Client: Which surface of the target, a DUF4180 domain-containing protein, does this 66-residue minibinder cover?

Target: MVMLAGLQVHVSESPLHDESEVVQAIVDAYYGHQAEWIAFTPEQLGDEFFELRTGRAGAITQKFVNYKMGLAVVGDIAERVARSTPLADWVRESNRGHNLLFAADLDQLAELLQHRQ

Starting binder: SPADFFRFPSEEERERAKRDMQERLERYEQEEREIKAGGNVTDDDEDLFNFYEILVNLFKALFLPQ

The two are predicted to dock like this:
């Protein structure tokens, strides 16, 4: 748990193996850590998250939206973005919004969170 | 605050955001129809269709009654 830009961010220590774990992860972060955001590394989310055609990103992000929990992806995705125009578009669109942020590290995440307000 | 998740600074800004997103979604839907009509759907096209679906679901969450 860290405080970034006045928001409580739970930095996940565990991978998200299955979509069935998403709601439990959100509930645990909210009640156990008073989290407003959960941060995952690209490795914790896994390759299928970044292959949009798998539907995994859509399924996971929908749960976060439904439970009004912020989702942050923290780590280097530059090569993935360079190889996929749809992924690049999604990252850019998400970072203009309020619910899903892609950042290279926690310092950049803090900057993104601060500028949303 | 979770309460700020769906809040816009003003009704004018909310309506502008809604219109902009609707226009983008309309263009994406037209593009999807053209790709499917062409018959050669690639892996990149499937990625694109899933991106569109994420945006549609986000639009519903932001702008439609629950």
């Amino acid at each position: 748990m860290v405080m970034l830009a006045g928001l409580q961010v739970h930095v996940s220590e565990s991978p998200l193996h299955d979509e069935s774990e998403v709601v439990q992860a959100i509930v645990d972060a909210y009640y156990g850590h008073q989290a407003e955001w959960i941060a995952f590394t690209p490795e914790q989310l896994g390759d299928e998250f970044f292959e949009l055609r798998t539907g995994r990103a859509g399924a996971i992000t929908q749960k976060f939206v439904n439970y009004k929990m912020g989702l942050a992806v923290v780590g280097d995705i530059a090569e993935r973005v360079a190889r996929s125009t749809p992924l690049a578009d999604w990252v850019r669109e998400s970072n203009r919004g309020h619910n899903l942020l892609f950042a290279a590290d926690l310092d950049q995440l803090a900057e993104l969170l601060q500028h949303r307000q | 605050s979770p309460a700020d998740f769906f809040r816009f600074p003003s009704e004018e800004e909310r309506e502008r955001a809604k219109r902009d997103m609707q226009e983008r979604l309309e263009r994406y839907e037209q593009e999807e129809r053209e790709i499917k009509a062409g018959g050669n759907v690639t892996d990149d096209d499937e990625d694109l269709f899933n991106f569109y679906e994420i945006l549609v679901n986000l639009f519903k969450a932001l702008f439609l009654p629950q």

Consultant: The binder's two helices cover a largely helical face, while its N-terminal loop reaches neighbouring loops beside the target's strands. All structures and binding outcomes here are computed predictions, not measurements.

Client: What happens in the first trial, with binder Asp47 to His in helix 2?

Consultant: Predicted affinity decreases sharply, and no reliable complex emerges. Asp47 hydrogen-bonds to the backbone of target Leu52 and Arg53 and forms a salt bridge with Arg53. Histidine, bulkier and without the negative charge, probably cannot do both.

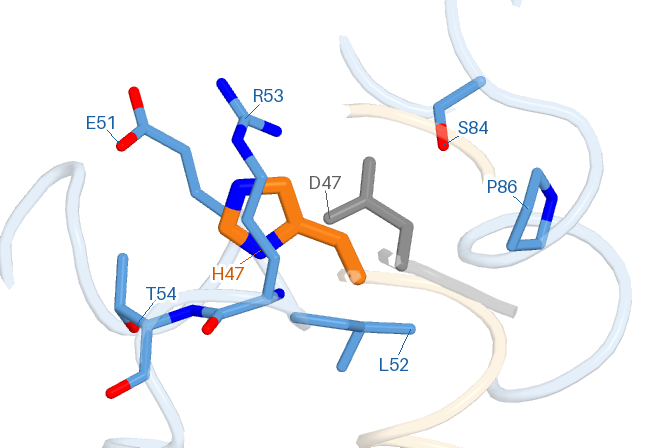
Asp47 to His, with the old side chain gray, the new one orange, and target residues including Leu52 and Arg53 blue. Dashes in these pictures mark polar contacts in a single prediction; the text follows the consensus of the predictions, so the two can differ.

Client: And Arg24 to Met in helix 1, with Asn57 to Thr in helix 2?

Consultant: The pair ranks far worse, and its placement is uncertain. Methionine cannot keep Arg24's salt bridge to target Glu93, while Asn57 only grazes target Gln62. Either mutation could contribute.

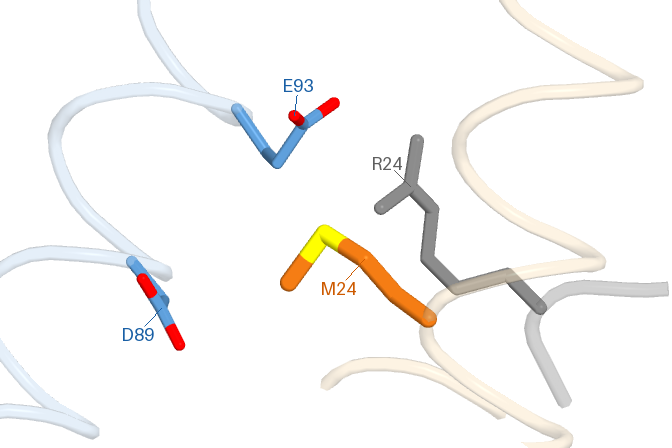
Arg24 to Met, near target Asp89 and Glu93.

Client: What about Phe5 to Pro in the N-terminal loop?

Consultant: It is predicted to strengthen binding and becomes the running best. Phenylalanine lies against target Lys68 and Asn99; proline meets Trp37, Gly70 and Asn99, with a backbone hydrogen bond to target Arg116. Binder Phe6 now reaches Asn99 too. Proline's rigid ring may shape the loop to fit.

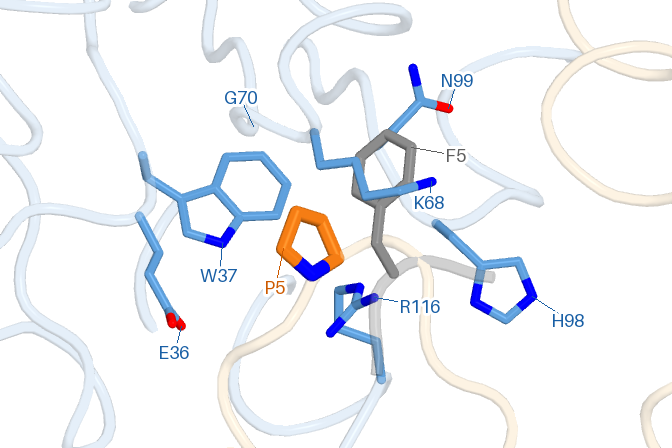
Phe5 to Pro, among target Trp37, Lys68, Gly70 and Asn99.

Client: How does Tyr28 to Asn in helix 1 fare?

Consultant: It ranks far worse, with no dependable binding arrangement. Tyr28 only brushes target Glu93 here, so its contacts do not explain so large a loss.

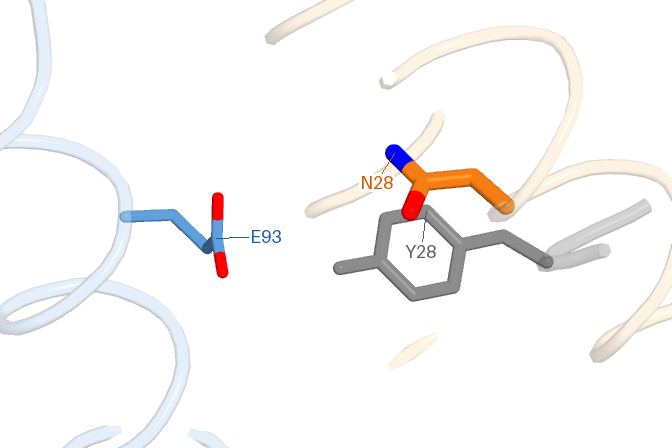
Tyr28 to Asn, beside target Glu93.

Client: And Arg24 to Thr?

Consultant: Predicted affinity decreases. Threonine still touches target Glu93 but loses the salt bridge and the contact with target Arg96. Binder Arg27 takes up a bridge to Glu93, apparently without fully replacing the long, charged side chain at 24.

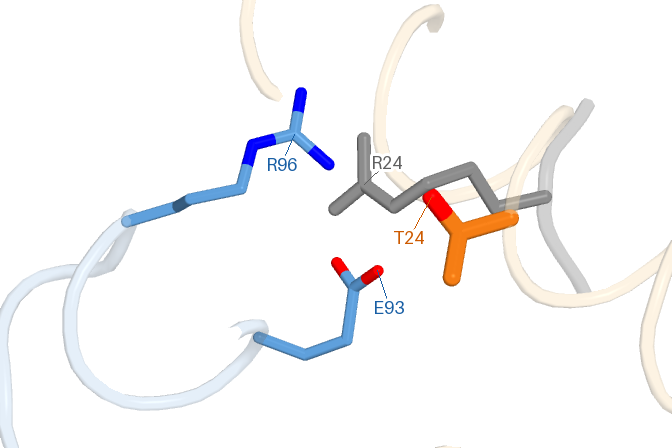
Arg24 to Thr, with target Glu93 and Arg96.

Client: What of Arg7 to Asn in the loop, with Asp47 to Gln?

Consultant: Binding is predicted to weaken greatly, leaving no trustworthy pose. Arg7 has no stable target contact at this stage, so suspicion falls on position 47, where glutamine can hydrogen-bond but offers target Arg53 no charge.

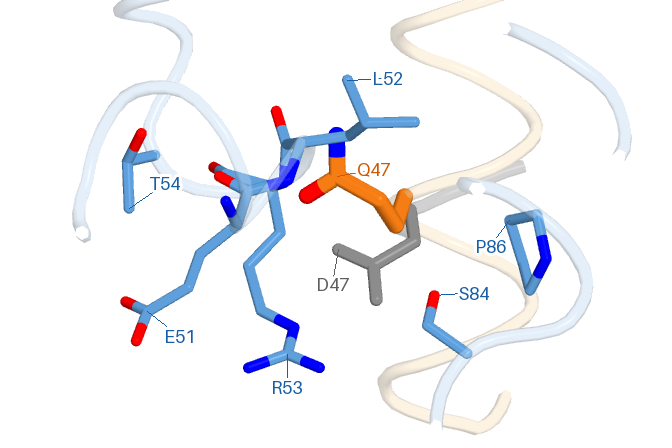
Asp47 to Gln, near target Leu52, Arg53 and Pro86.

Client: Suppose Phe6 to Trp comes with Asp47 to Thr?

Consultant: That ranks far worse and cannot be placed reliably. Tryptophan may crowd Phe6's site among target Val65, Lys68 and Asn99, but losing the aspartate could suffice.

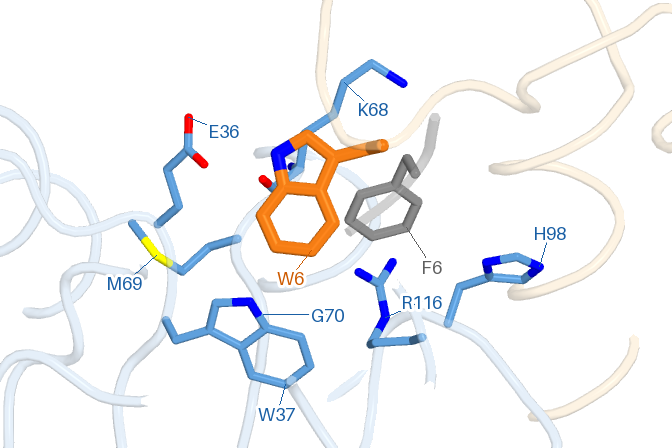
Phe6 to Trp, with target Lys68, Met69 and His98.

Client: And Asp47 to Leu alone?

Consultant: Predicted affinity decreases steeply, again without a credible complex. Leucine branches like aspartate, but its side chain makes neither hydrogen bonds nor salt bridges. Target Leu52 and Arg53 seem to need the carboxylate itself.

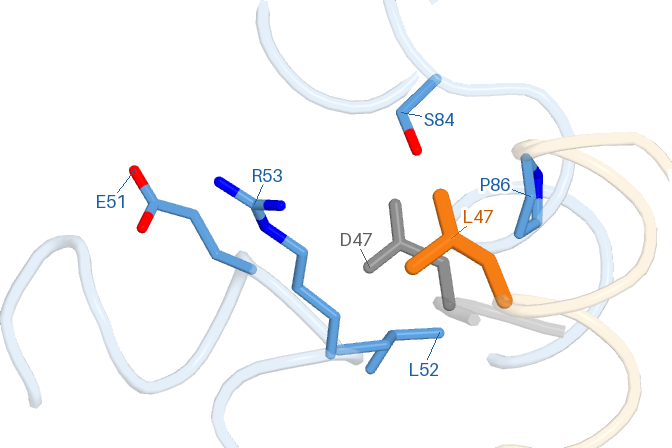
Asp47 to Leu, beside target Leu52 and Arg53.

Client: What comes of Asp4 to Arg in the loop and Phe51 to Leu in helix 2?

Consultant: Predicted affinity increases, and both join the running best. Arg4 replaces a backbone hydrogen bond to target Glu36 with a salt bridge. Position 51 keeps target Trp90 but trades the acidic Asp89 and Glu93 for Pro86, plausibly better company for a hydrocarbon. Binder Ala3 also gains a backbone hydrogen bond to target Trp37. Neither mutation can take sole credit.

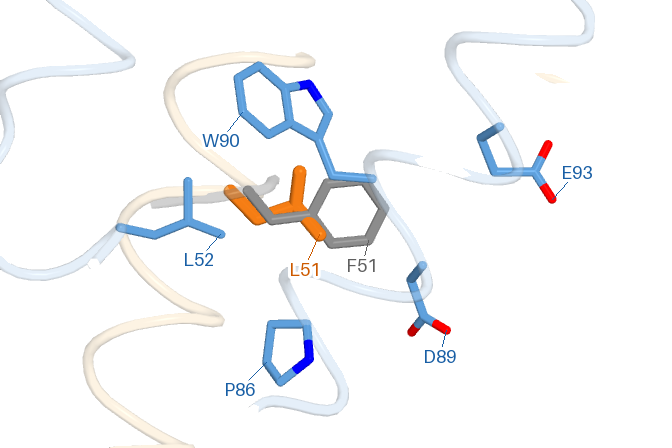
Phe51 to Leu, among target Pro86, Asp89, Trp90 and Glu93.

Client: How about Phe8 to Met, Glu46 to Lys, Asn50 to Leu and Leu51 to Glu?

Consultant: The set ranks far worse, with its pose unresolved. Phe8 normally touches target His98, and Glu46 and Asn50 lie against target Arg53. Lysine may repel that arginine, while Glu51 would bring charge into the nonpolar site at target Pro86 and Trp90.

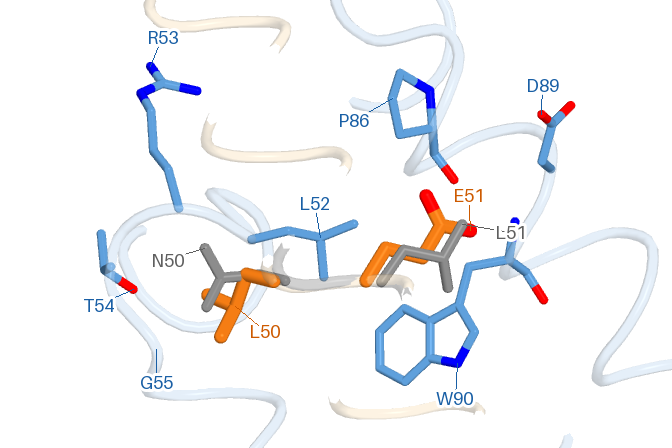
Leu51 to Glu and Asn50 to Leu, near target Arg53, Pro86 and Trp90.

Client: And just Asn50 to Gln?

Consultant: Predicted affinity is essentially unchanged, so the running best stays. Both amides rest against target Leu52 and Arg53, which seem to tolerate the extra length.

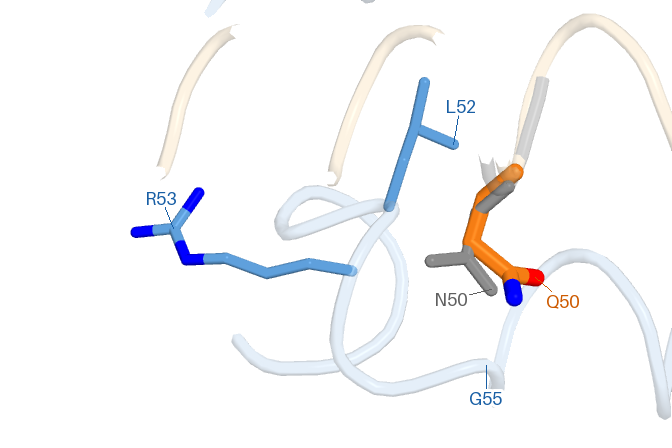
Asn50 to Gln, beside target Leu52 and Arg53.

Client: What about Arg4 to Asp, Pro5 to Phe, Met21 to Phe and Leu51 to Phe?

Consultant: Together they are predicted to weaken binding greatly. The salt bridge to target Glu36 disappears, position 5 leaves target Trp37, and Phe51 returns to its acidic neighbours. Position 21 in helix 1 makes no lasting contact either way, so undoing the earlier gains is the likelier cause.

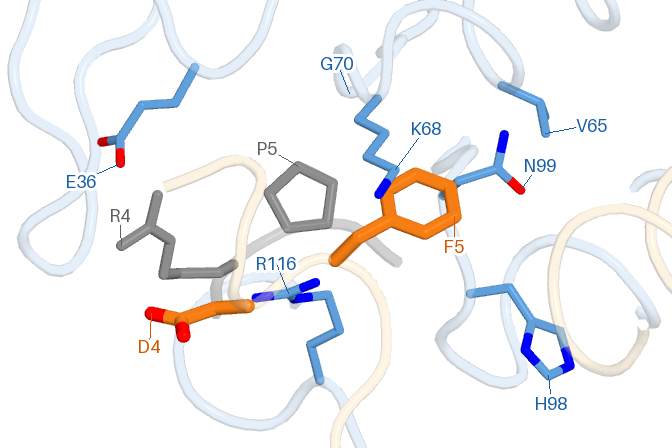
Pro5 to Phe and Arg4 to Asp, with target Glu36, Val65 and Lys68.

Client: And Arg4 to Tyr, Phe6 to Leu, Pro9 to Thr and Asp44 to Tyr?

Consultant: This ranks far worse. Tyr4 touches target Glu36 without a salt bridge, the smaller Leu6 misses target Met69, and Thr9 loses target Gln117. Tyr44 settles on target Thr85 and Pro86, possibly displacing binder Asp47, which loses hydrogen bonds to target Leu52 and Ser84.

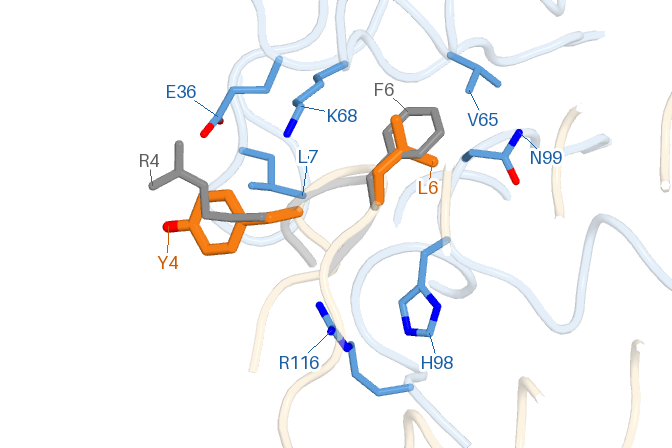
Phe6 to Leu and Arg4 to Tyr, near target Leu7, Glu36 and Val65.

Client: What follows from Arg4 to Asp, Arg7 to Asn, Val41 to Ile and Asn50 to Glu?

Consultant: The variant ranks about level and is not kept. The loop loses its salt bridge to target Glu36 and backbone hydrogen bonds to target His98. Glu50 retains target Leu52, and position 41 stays off the interface. The contacts do not explain the tie, which cautions against calling Arg4 essential.

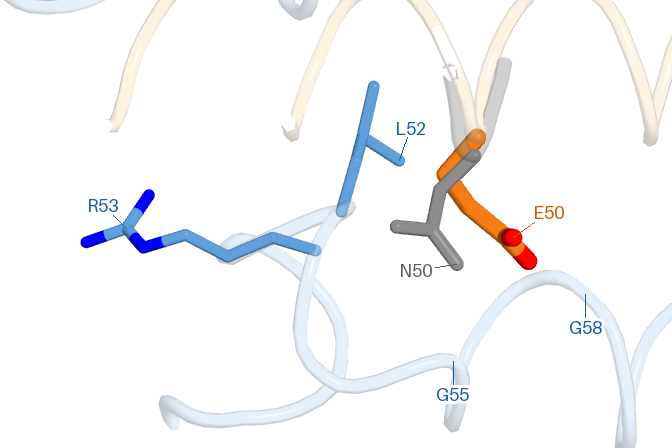
Asn50 to Glu, with target Leu52, Arg53 and Gly55.

Client: How do Lys18 to Arg, Glu32 to Ala, Asp44 to Glu and Asn50 to Gln fare?

Consultant: They are predicted to strengthen binding, and all enter the running best. The longer Glu44 rests on target Pro86, which aspartate only skims, and binder Leu55 regains target Glu93. Gln50 keeps the same partners and makes little difference alone; positions 18 and 32 in helix 1 lack steady contacts. Extra reach at 44 is a plausible but unisolated cause.

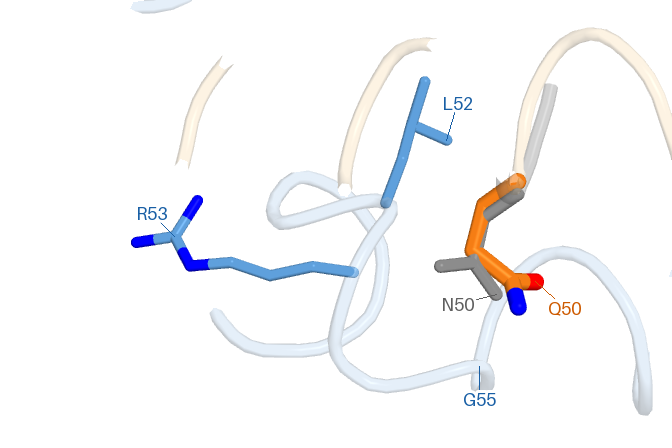
Asn50 to Gln, near target Leu52, Arg53 and Gly55.

Client: And Tyr28 to Arg with Asn57 to Leu?

Consultant: Predicted affinity decreases sharply. Arg28 exchanges tyrosine's hydrogen bond to target Glu93 for salt bridges with Asp89 and Glu93, but approaches the target's positive Arg92. Leu57 meets target Gln62. The binder shifts, and its Ala3 loses target Trp37, Leu113 and Arg116. New salt bridges may not repay a disturbed fit elsewhere.

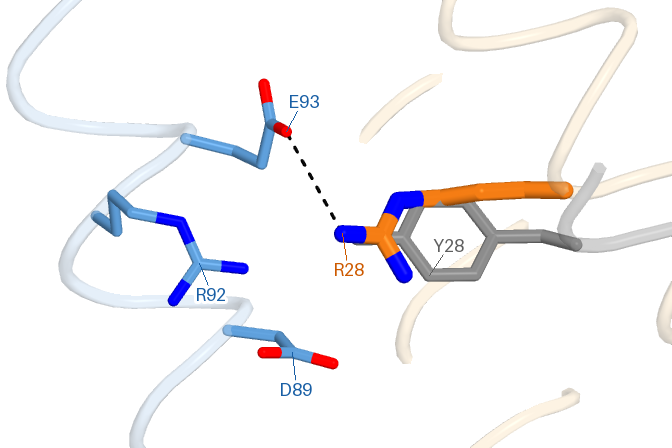
Tyr28 to Arg, among target Asp89, Arg92 and Glu93.

Client: What about Tyr28 to Leu, Asp43 to Glu, Asp47 to Ala and Ile54 to Phe?

Consultant: That ranks far worse, with no convincing placement. Position 43, by target Arg53, keeps its charge, but Tyr28's hydroxyl and Asp47's carboxylate vanish. Phenylalanine might also overfill Ile54's site against target Ala57, Gly58 and Trp90, though losing Asp47 could be enough.

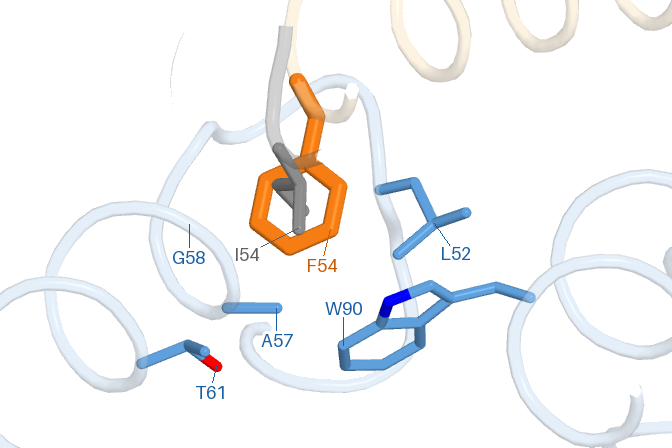
Ile54 to Phe, beside target Ala57, Gly58 and Trp90.

Client: And Phe6 to Tyr, Phe8 to Val, Asp43 to Asn and Gln50 to His?

Consultant: Binding is predicted to weaken. Positions 43 and 50 keep their partners, but the binder moves and Val8 loses a faint contact with target Arg116. Tyr6 touches target His98 while leaving Val65, Lys68, Met69 and Asn99. Its hydroxyl may suit that partly nonpolar site poorly.

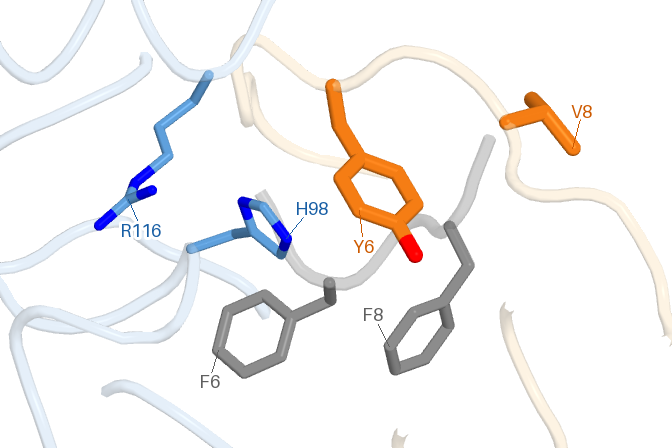
Phe6 to Tyr and Phe8 to Val, with target His98 and Arg116.

Client: What of Arg4 to Ala, Pro5 to Asp, Asp43 to Tyr and Glu46 to Leu?

Consultant: The combination ranks worse. Tyr43 and Leu46 still touch target Arg53, but positions 4 and 5 let go of target Leu7, Glu36, Trp37 and Gly70. Removing a positive charge and adding a negative one near Glu36 may help release the loop.

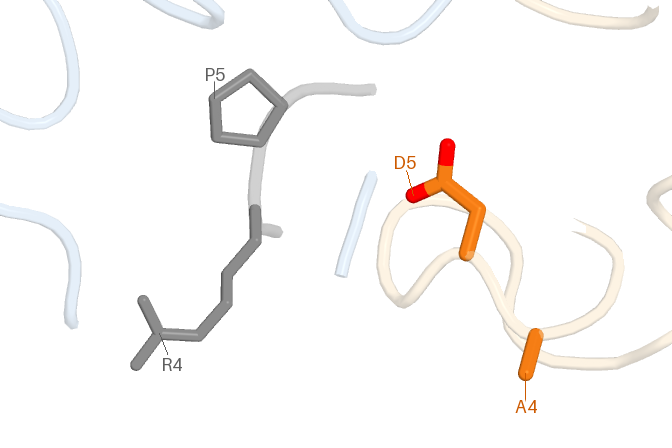
Pro5 to Asp and Arg4 to Ala, in close-up.

Client: Which design is best overall?

Consultant: The one carrying Asp4 to Arg, Phe5 to Pro, Lys18 to Arg, Glu32 to Ala, Asp44 to Glu, Asn50 to Gln and Phe51 to Leu. It ranks far better than the start, with a confidently predicted interface.

Final binder: SPARPFRFPSEEERERARRDMQERLERYEQEAREIKAGGNVTDEDEDLFQLYEILVNLFKALFLPQ

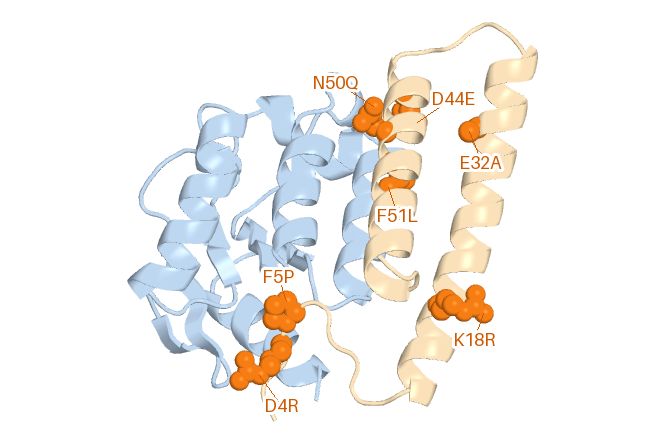
The whole final complex, with the target pale blue, the binder pale orange, and side chains differing from the start as orange spheres.

Client: So what does this target want from a binder?

Consultant: Above all, the predictions favor aspartate at binder position 47, gripping the backbone of target Leu52 and Arg53 and pairing with that arginine's charge. Nearby, they favor aliphatic Leu51 and Ile54 against target Trp90, though neither is varied alone. In helix 1, positive Arg24 and aromatic Tyr28 suit target Glu93. In the loop, they favor rigid Pro5 against target Trp37 and, less certainly, Phe6 against target Val65 and Met69. Binder Arg4 complements target Glu36 but seems replaceable, and position 50 accepts either amide.

The predictions argue against replacing binder Asp47 or shortening Arg24 or Tyr28. On the weaker evidence of combined mutations, they also discourage charge at 51 and changes that pull the N-terminal loop off the target.